Substitutions in a nanobody against a Shewanella Hpt domain-containing protein

The target was an Hpt domain-containing protein from Shewanella, or possibly one domain of it.

Target sequence: MIDETILNELTSMLGEESIQRMLIVYTTEVEERLQVLTQVLQAAESANAVDFAEVEIQAHTLKSSSASFGAIEFSSQAEILEHAAKAHDFSTVIEQLRVVNDVGTKTLSFYSQRLAPQG

Starting nanobody, numbered sequentially along the chain: QVQLVESGGGLVQAGGSLRLSCAVSGRTSGILVMGWFRQAPGKEREFVATILVRLNVTLYADSVKGRFTISRDTAKNMVFLQMNSLKIEDTALYYCAVPERLGGRFVDDVDAYDYWGQGTQVTVSS

Modelled complex:
Amino acid sequence: MIDETILNELTSMLGEESIQRMLIVYTTEVEERLQVLTQVLQAAESANAVDFAEVEIQAHTLKSSSASFGAIEFSSQAEILEHAAKAHDFSTVIEQLRVVNDVGTKTLSFYSQRLAPQG
Amino acid sequence: QVQLVESGGGLVQAGGSLRLSCAVSGRTSGILVMGWFRQAPGKEREFVATILVRLNVTLYADSVKGRFTISRDTAKNMVFLQMNSLKIEDTALYYCAVPERLGGRFVDDVDAYDYWGQGTQVTVSS
Repeated sequence: MIDETILNELTSMLGEESIQRMLIVYTTEVEERLQVLTQVLQAAESANAVDFAEVEIQAHTLKSSSASFGAIEFSSQAEILEHAAKAHDFSTVIEQLRVVNDVGTKTLSFYSQRLAPQG
Repeated sequence: QVQLVESGGGLVQAGGSLRLSCAVSGRTSGILVMGWFRQAPGKEREFVATILVRLNVTLYADSVKGRFTISRDTAKNMVFLQMNSLKIEDTALYYCAVPERLGGRFVDDVDAYDYWGQGTQVTVSS
């Protein structure tokens, strides 16, 4: 779920060209962080080990940057992941890594439709 | 280790067209963006075009908008630059490039890109 009110207010304040550049930065950062989290999930499944500190850092940043652009569900799921990582809650982290990847992918798809064709 | 090989350059008359290709090999999983840059003699490399690989979002330098089109073949890990309505000022060595990690830098920032090809020469004559 995207809160388009937040996105519309940002666009009104900054202008369409500025918001498109910011969305490009946001989407590329999300992709990089999701790749890190996918590697963590793969390691957890193969070696039964989780880098909780890495998960916490990635989730924290995804939470705050996503809230800033109105990606409220992605931000909420990142917050759950962050808290589970702080608590060293292995089973919840594994479940939330899958949830965050799914919601993150849908979030990226939404913003890609917003981005101008000529970039 | 990512390897990039450009091809398709050559001599072309002003107003003409060329299609550049970039073959990407090695560790290609996780590549986020692919970009084209160019460097005229005695000048710094400058941004031409980029494509966000998974999202299929493109961005162009103002000087090439409407004339150049970046695209890719996902099955073959190739990126292309279709250059139409070429001008004398488009004469340059053209490079494809990919970053190891953008790290928050914008996709037009030459310093964000870590892997570069050898370049392919484009020469536009009057």

All structures and effects on binding were computed rather than measured, with each outcome resting on how a prediction judged the interface.

1. Changing the binder's phenylalanine 106 to methionine, in CDR3, was predicted to improve binding greatly. The phenylalanine had rested against the target's Arg21, Ile24 and Val25, and methionine kept Arg21 and Ile24. The binder's Leu55 also lost touch with target Thr27. Since no contact was added, the gain may have come from fit, with a flexible nonpolar chain settling against this helix more easily than a rigid ring. This variant became the template for the next substitution.

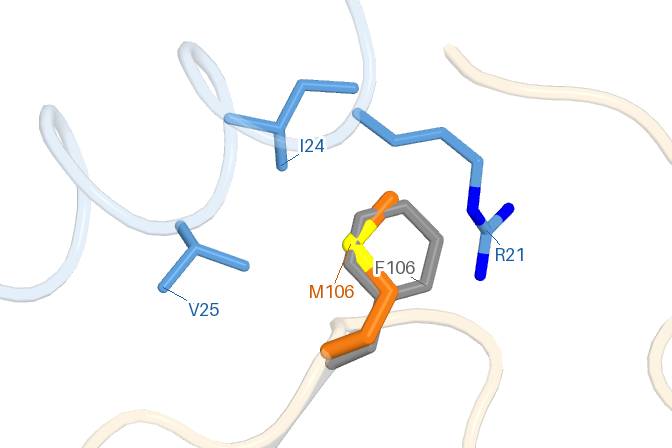
Phenylalanine 106 to methionine, with the old side chain in gray, the new one in orange, and target Arg21, Ile24 and Val25 in blue. Here and below, any dashes link polar atoms that lie close in one sampled model; only those that persist from model to model count as bonds in the text.

2. Valine 107 to asparagine, also in CDR3, came out far behind in the prediction. Valine had lain against the target's Ile24, and with asparagine the binder could not be placed reliably on the target. A polar amide was probably a poor partner for the hydrocarbon side chain of isoleucine. The template kept Val107.

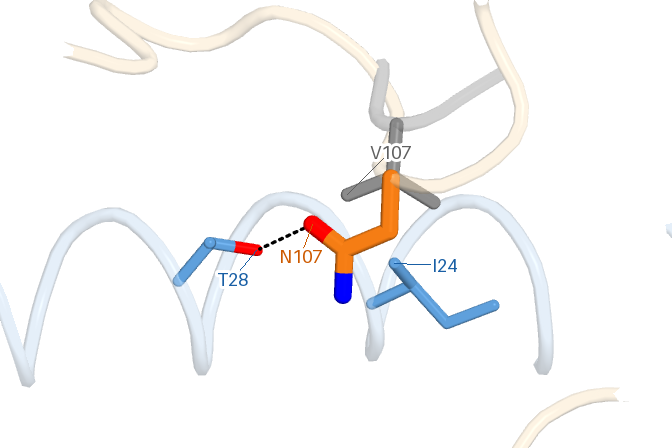
Valine 107 to asparagine, with target Ile24 and Thr28.

3. With leucine 32 to isoleucine, in CDR1, the modelled interaction got stronger. Leucine had touched the target's Glu31, Glu32 and Gln35, while isoleucine kept the glutamates and exchanged Gln35 for Thr28. These side chains are equal in size and similarly hydrophobic, so the benefit plausibly came from shape, as isoleucine branches closer to the backbone. Ile32 joined Met106 in the template.

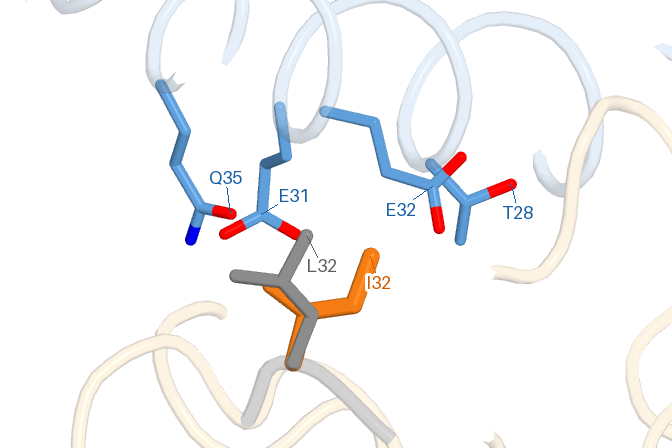
Leucine 32 to isoleucine, with target Thr28, Glu31, Glu32 and Gln35.

4. Methionine 106 to tyrosine was predicted to impair binding. In the current template's model, methionine reached the target's Val25 as well as Arg21 and Ile24, and tyrosine met the same residues. However, the salt bridge from binder Asp108 to target Arg21 disappeared, and binder Leu55 shifted from target Glu31 to Thr27. The bulky ring may have disturbed the arginine, and both aromatic residues had now fared worse here than methionine, which stayed.

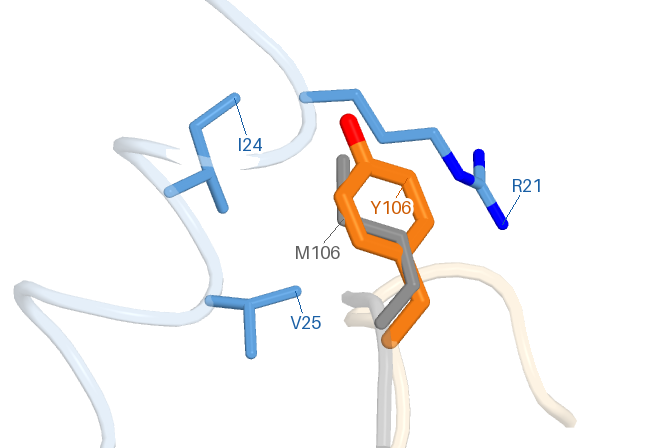
Methionine 106 to tyrosine, with target Arg21, Ile24 and Val25.

5. Arginine 54 to asparagine, in CDR2, was predicted to be very harmful. In the template, the arginine formed a salt bridge with the target's Glu31, whereas the variant yielded no trustworthy model of the complex. Asparagine is short and neutral, so it presumably lacked both the reach and the charge for that pairing. Arg54 was retained.

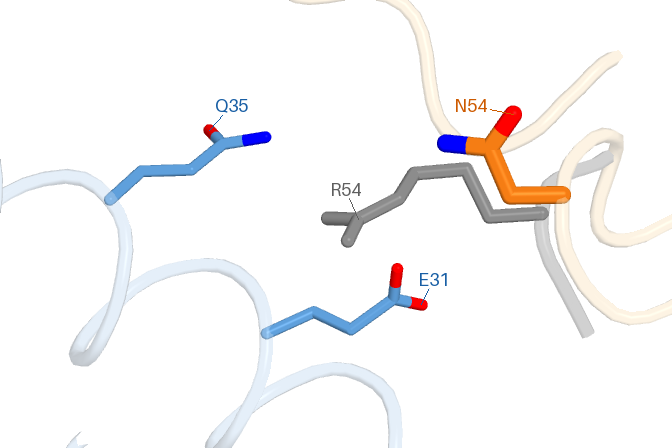
Arginine 54 to asparagine, with the variant laid onto the template's pose beside target Glu31 and Gln35.

6. Leucine 102 to asparagine, in CDR3, made the modelled interaction much weaker. Leucine had set its side chain against the target's Thr28 while its backbone hydrogen-bonded to target Glu32. The variant's position on the target was uncertain. Asparagine offers the same backbone groups and is not much smaller, which suggested that the nonpolar surface of leucine mattered. The substitution was dropped.

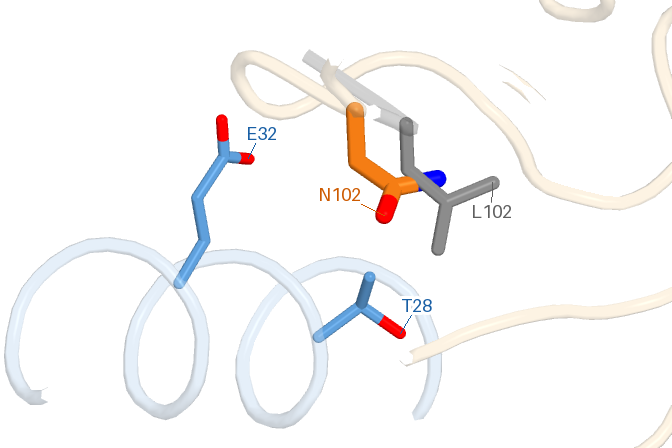
Leucine 102 to asparagine, with target Thr28 and Glu32.

7. Leucine 55 to phenylalanine, in CDR2, came out about level with the template in the prediction. Both side chains met the target's Leu108 and Ser112, but the ring gave up target Glu31 for Ser109. The neighbouring binder residue, Arg54, gained packing against target Glu31 and a hydrogen bond to target Thr105. The site apparently had room for a larger hydrophobic group, yet the new contacts brought no net advantage, and the template kept Leu55.

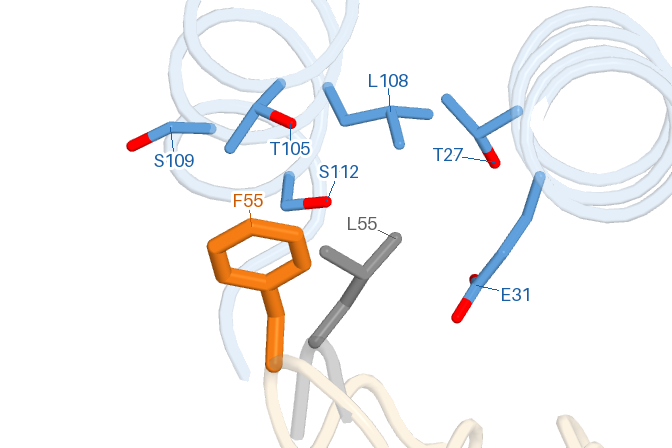
Leucine 55 to phenylalanine, with target Thr27, Glu31, Thr105, Leu108, Ser109 and Ser112.

8. Leucine 102 to isoleucine came out behind in the prediction. Isoleucine preserved the contact with target Thr28 and the backbone hydrogen bond to target Glu32, while the binder's Ile32 moved from target Thr28 to Gln35. These contacts did not clearly explain the loss, though the earlier branch point may have fitted less well. The exchange that had helped at binder position 32 thus did not transfer, and Leu102 remained.

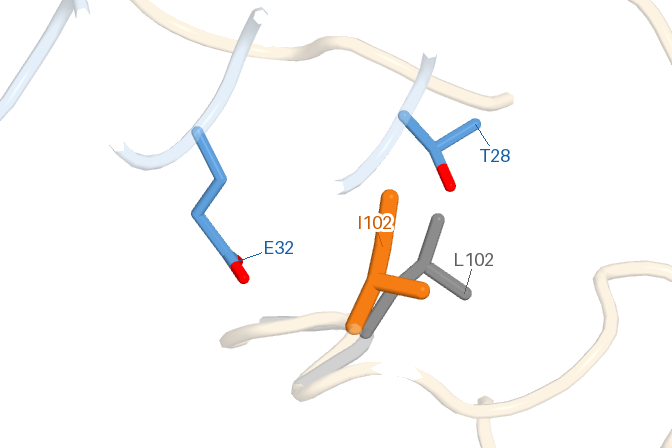
Leucine 102 to isoleucine, with target Thr28 and Glu32.

9. Leucine 102 to histidine was predicted to impair binding severely. Where leucine had engaged the target's Thr28 and Glu32, histidine gave no dependable arrangement of the two proteins. A flat, polar ring was probably a poor replacement for an aliphatic chain, in line with the asparagine result. The template was unchanged.

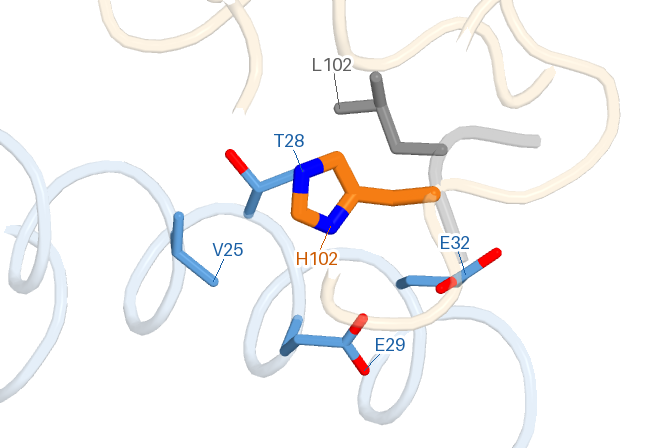
Leucine 102 to histidine, with target Val25, Thr28, Glu29 and Glu32.

10. Leucine 52 to glutamine, in CDR2, was predicted to be helpful. Glutamine kept leucine's contact with the target's Thr28 and added a hydrogen bond to target Thr27, while binder Ile32 traded target Thr28 for Gln35. Threonine carries both a methyl and a hydroxyl group, so this patch may suit a side chain that combines a short hydrocarbon stretch with a polar tip. Gln52 was carried into the template alongside Ile32 and Met106.

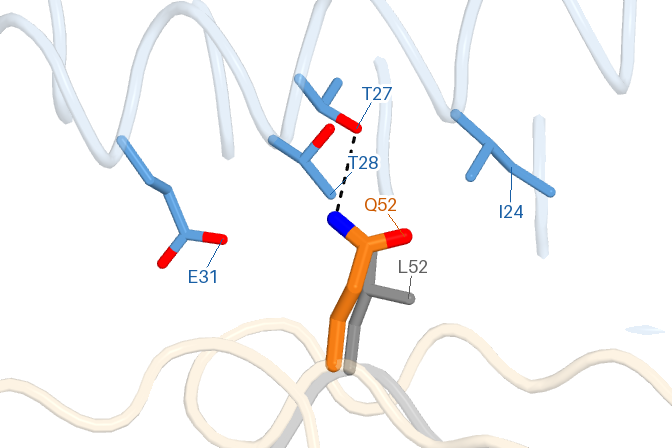
Leucine 52 to glutamine, with target Ile24, Thr27, Thr28 and Glu31.

11. With leucine 102 to glycine, the modelled interaction got far weaker. No credible bound structure emerged. Glycine removed the side chain that had covered the target's Thr28, and it may also have loosened the stretch of backbone that bonded to target Glu32. The template again kept leucine.

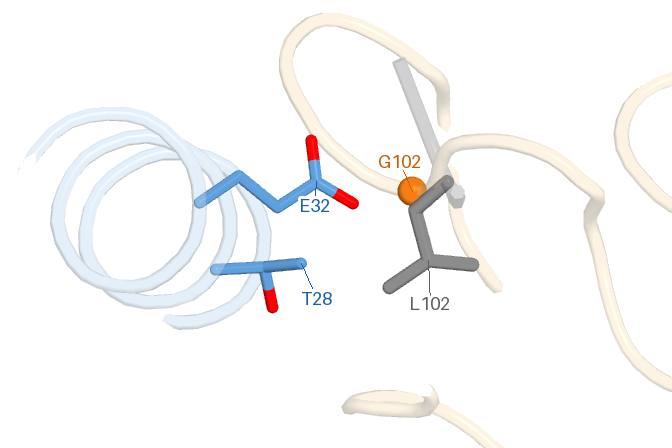
Leucine 102 to glycine, with target Thr28 and Glu32.

12. Aspartate 108 to lysine, in CDR3, was predicted to be highly harmful. The aspartate had formed a salt bridge with the target's Arg21, and the lysine variant could not be positioned with any certainty. Reversing the charge likely turned an attraction into a repulsion between positive groups. Asp108 stayed in the binder.

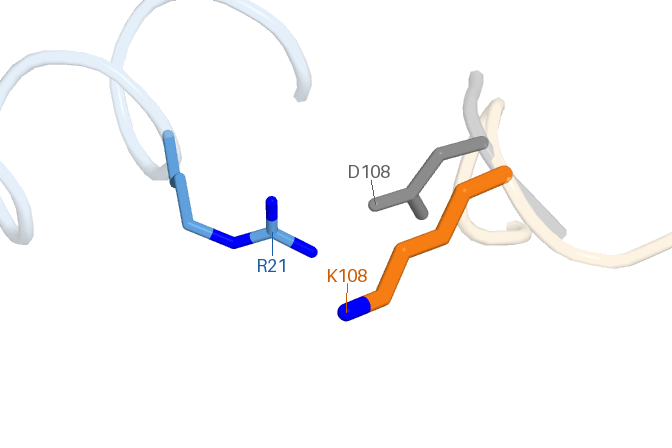
Aspartate 108 to lysine, with the variant laid onto the template's pose beside target Arg21.

13. Glycine 103 to lysine, in CDR3, was predicted to be harmless but no real help. The backbone hydrogen bond to the target's Glu32 persisted, and the lysine side chain gained no salt bridge despite the glutamates nearby. Placing a positive charge near an acidic patch was evidently not sufficient for a gain. The template kept Gly103.

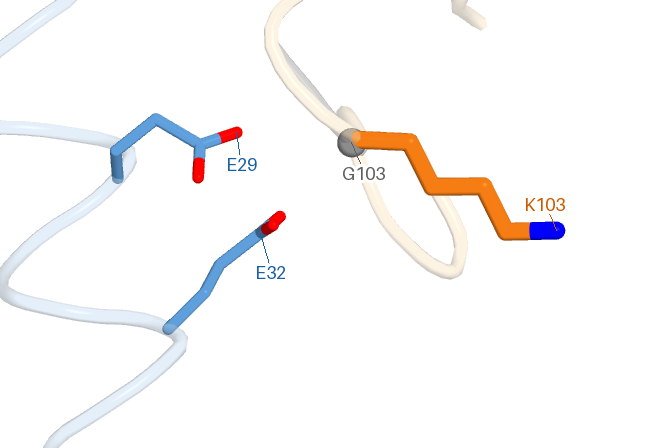
Glycine 103 to lysine, with target Glu29 and Glu32.

14. Glycine 30 to leucine, in CDR1, came out far behind in the prediction. Glycine's backbone had hydrogen-bonded to the target's Gln35, whereas leucine lost that bond and only grazed target Gln35 and Gln39. Farther away, binder Gln52 no longer lay against target Thr28, nor binder Met106 against target Ile24. Losses across the CDRs suggested that the whole binder had shifted, and the substitution was discarded.

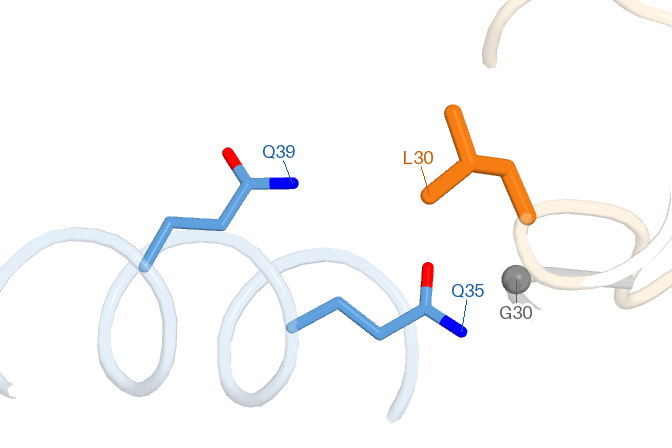
Glycine 30 to leucine, with target Gln35 and Gln39.

15. Glycine 30 to tyrosine left the modelled interaction about as strong as before. Tyrosine maintained the backbone hydrogen bond to the target's Gln35, so bulk alone could not account for the leucine result. Keeping that bond seemed to matter more, although the contacts did not reveal why tyrosine allowed it and leucine did not. Gly30 remained in the template.

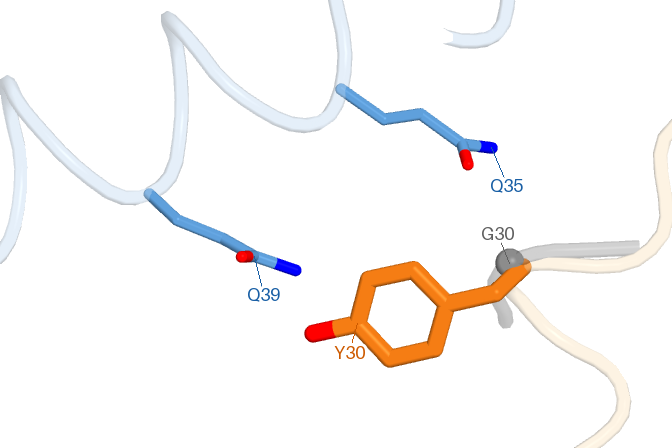
Glycine 30 to tyrosine, with target Gln35 and Gln39.

16. Glycine 103 to alanine was predicted to impair binding. The backbone hydrogen bond to the target's Glu32 was present before and after, so the contacts left the result unexplained. Simple crowding was also unconvincing, because the much larger lysine had been tolerated. Glycine was retained.

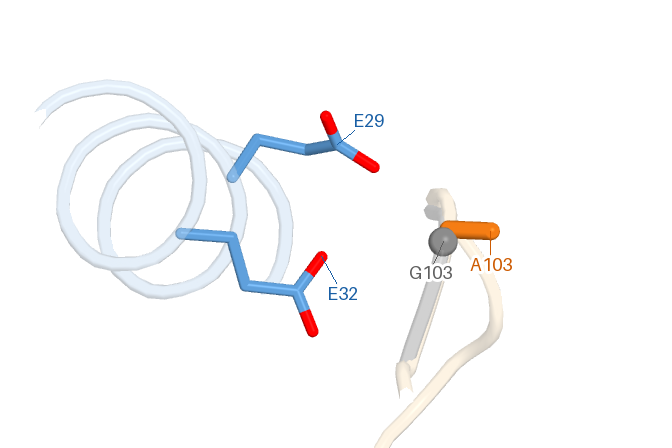
Glycine 103 to alanine, with target Glu29 and Glu32.

The best design overall was variant 10, which combined phenylalanine 106 to methionine, leucine 32 to isoleucine and leucine 52 to glutamine. It came out far ahead of the starting nanobody in the prediction, and its interface was modelled with confidence.

Final sequence: QVQLVESGGGLVQAGGSLRLSCAVSGRTSGIIVMGWFRQAPGKEREFVATIQVRLNVTLYADSVKGRFTISRDTAKNMVFLQMNSLKIEDTALYYCAVPERLGGRMVDDVDAYDYWGQGTQVTVSS

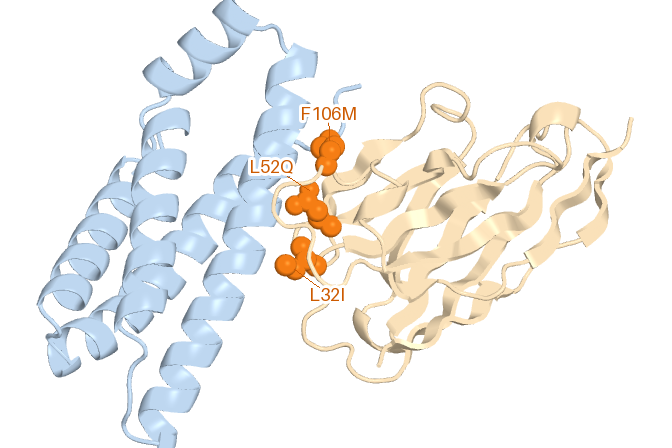
The whole final complex, with the target in pale blue, the binder in pale orange, and the substituted side chains Ile32, Gln52 and Met106 as orange spheres.

Against this target, the predictions favored a binder that covered the helical face from Arg21 to Gln35. In CDR3, they favored leucine at 102 against target Thr28, flexible methionine at 106 and nonpolar valine at 107 against target Ile24, and a negative charge at 108 opposite target Arg21. The backbone of binder residues 102 to 104 supplied hydrogen bonds to target Glu29 and Glu32.

In CDR1 and CDR2, the predictions favored an intact backbone bond from position 30 to target Gln35, isoleucine at 32, and a glutamine at 52 able to hydrogen-bond to target Thr27. Arginine was preferred at 54, although its salt bridge to target Glu31 was absent from the final model. Nonpolar side chains at binder positions 55 and 57 extended the interface to target Leu108, Ser112 and Leu115, with leucine or phenylalanine acceptable at 55.

The predictions argued against aromatic rings at binder position 106, asparagine at 54 or 107, charge reversal at 108, leucine at 30 and alanine at 103. They also disfavored every replacement tried for Leu102, most strongly those that made the side chain polar or removed it.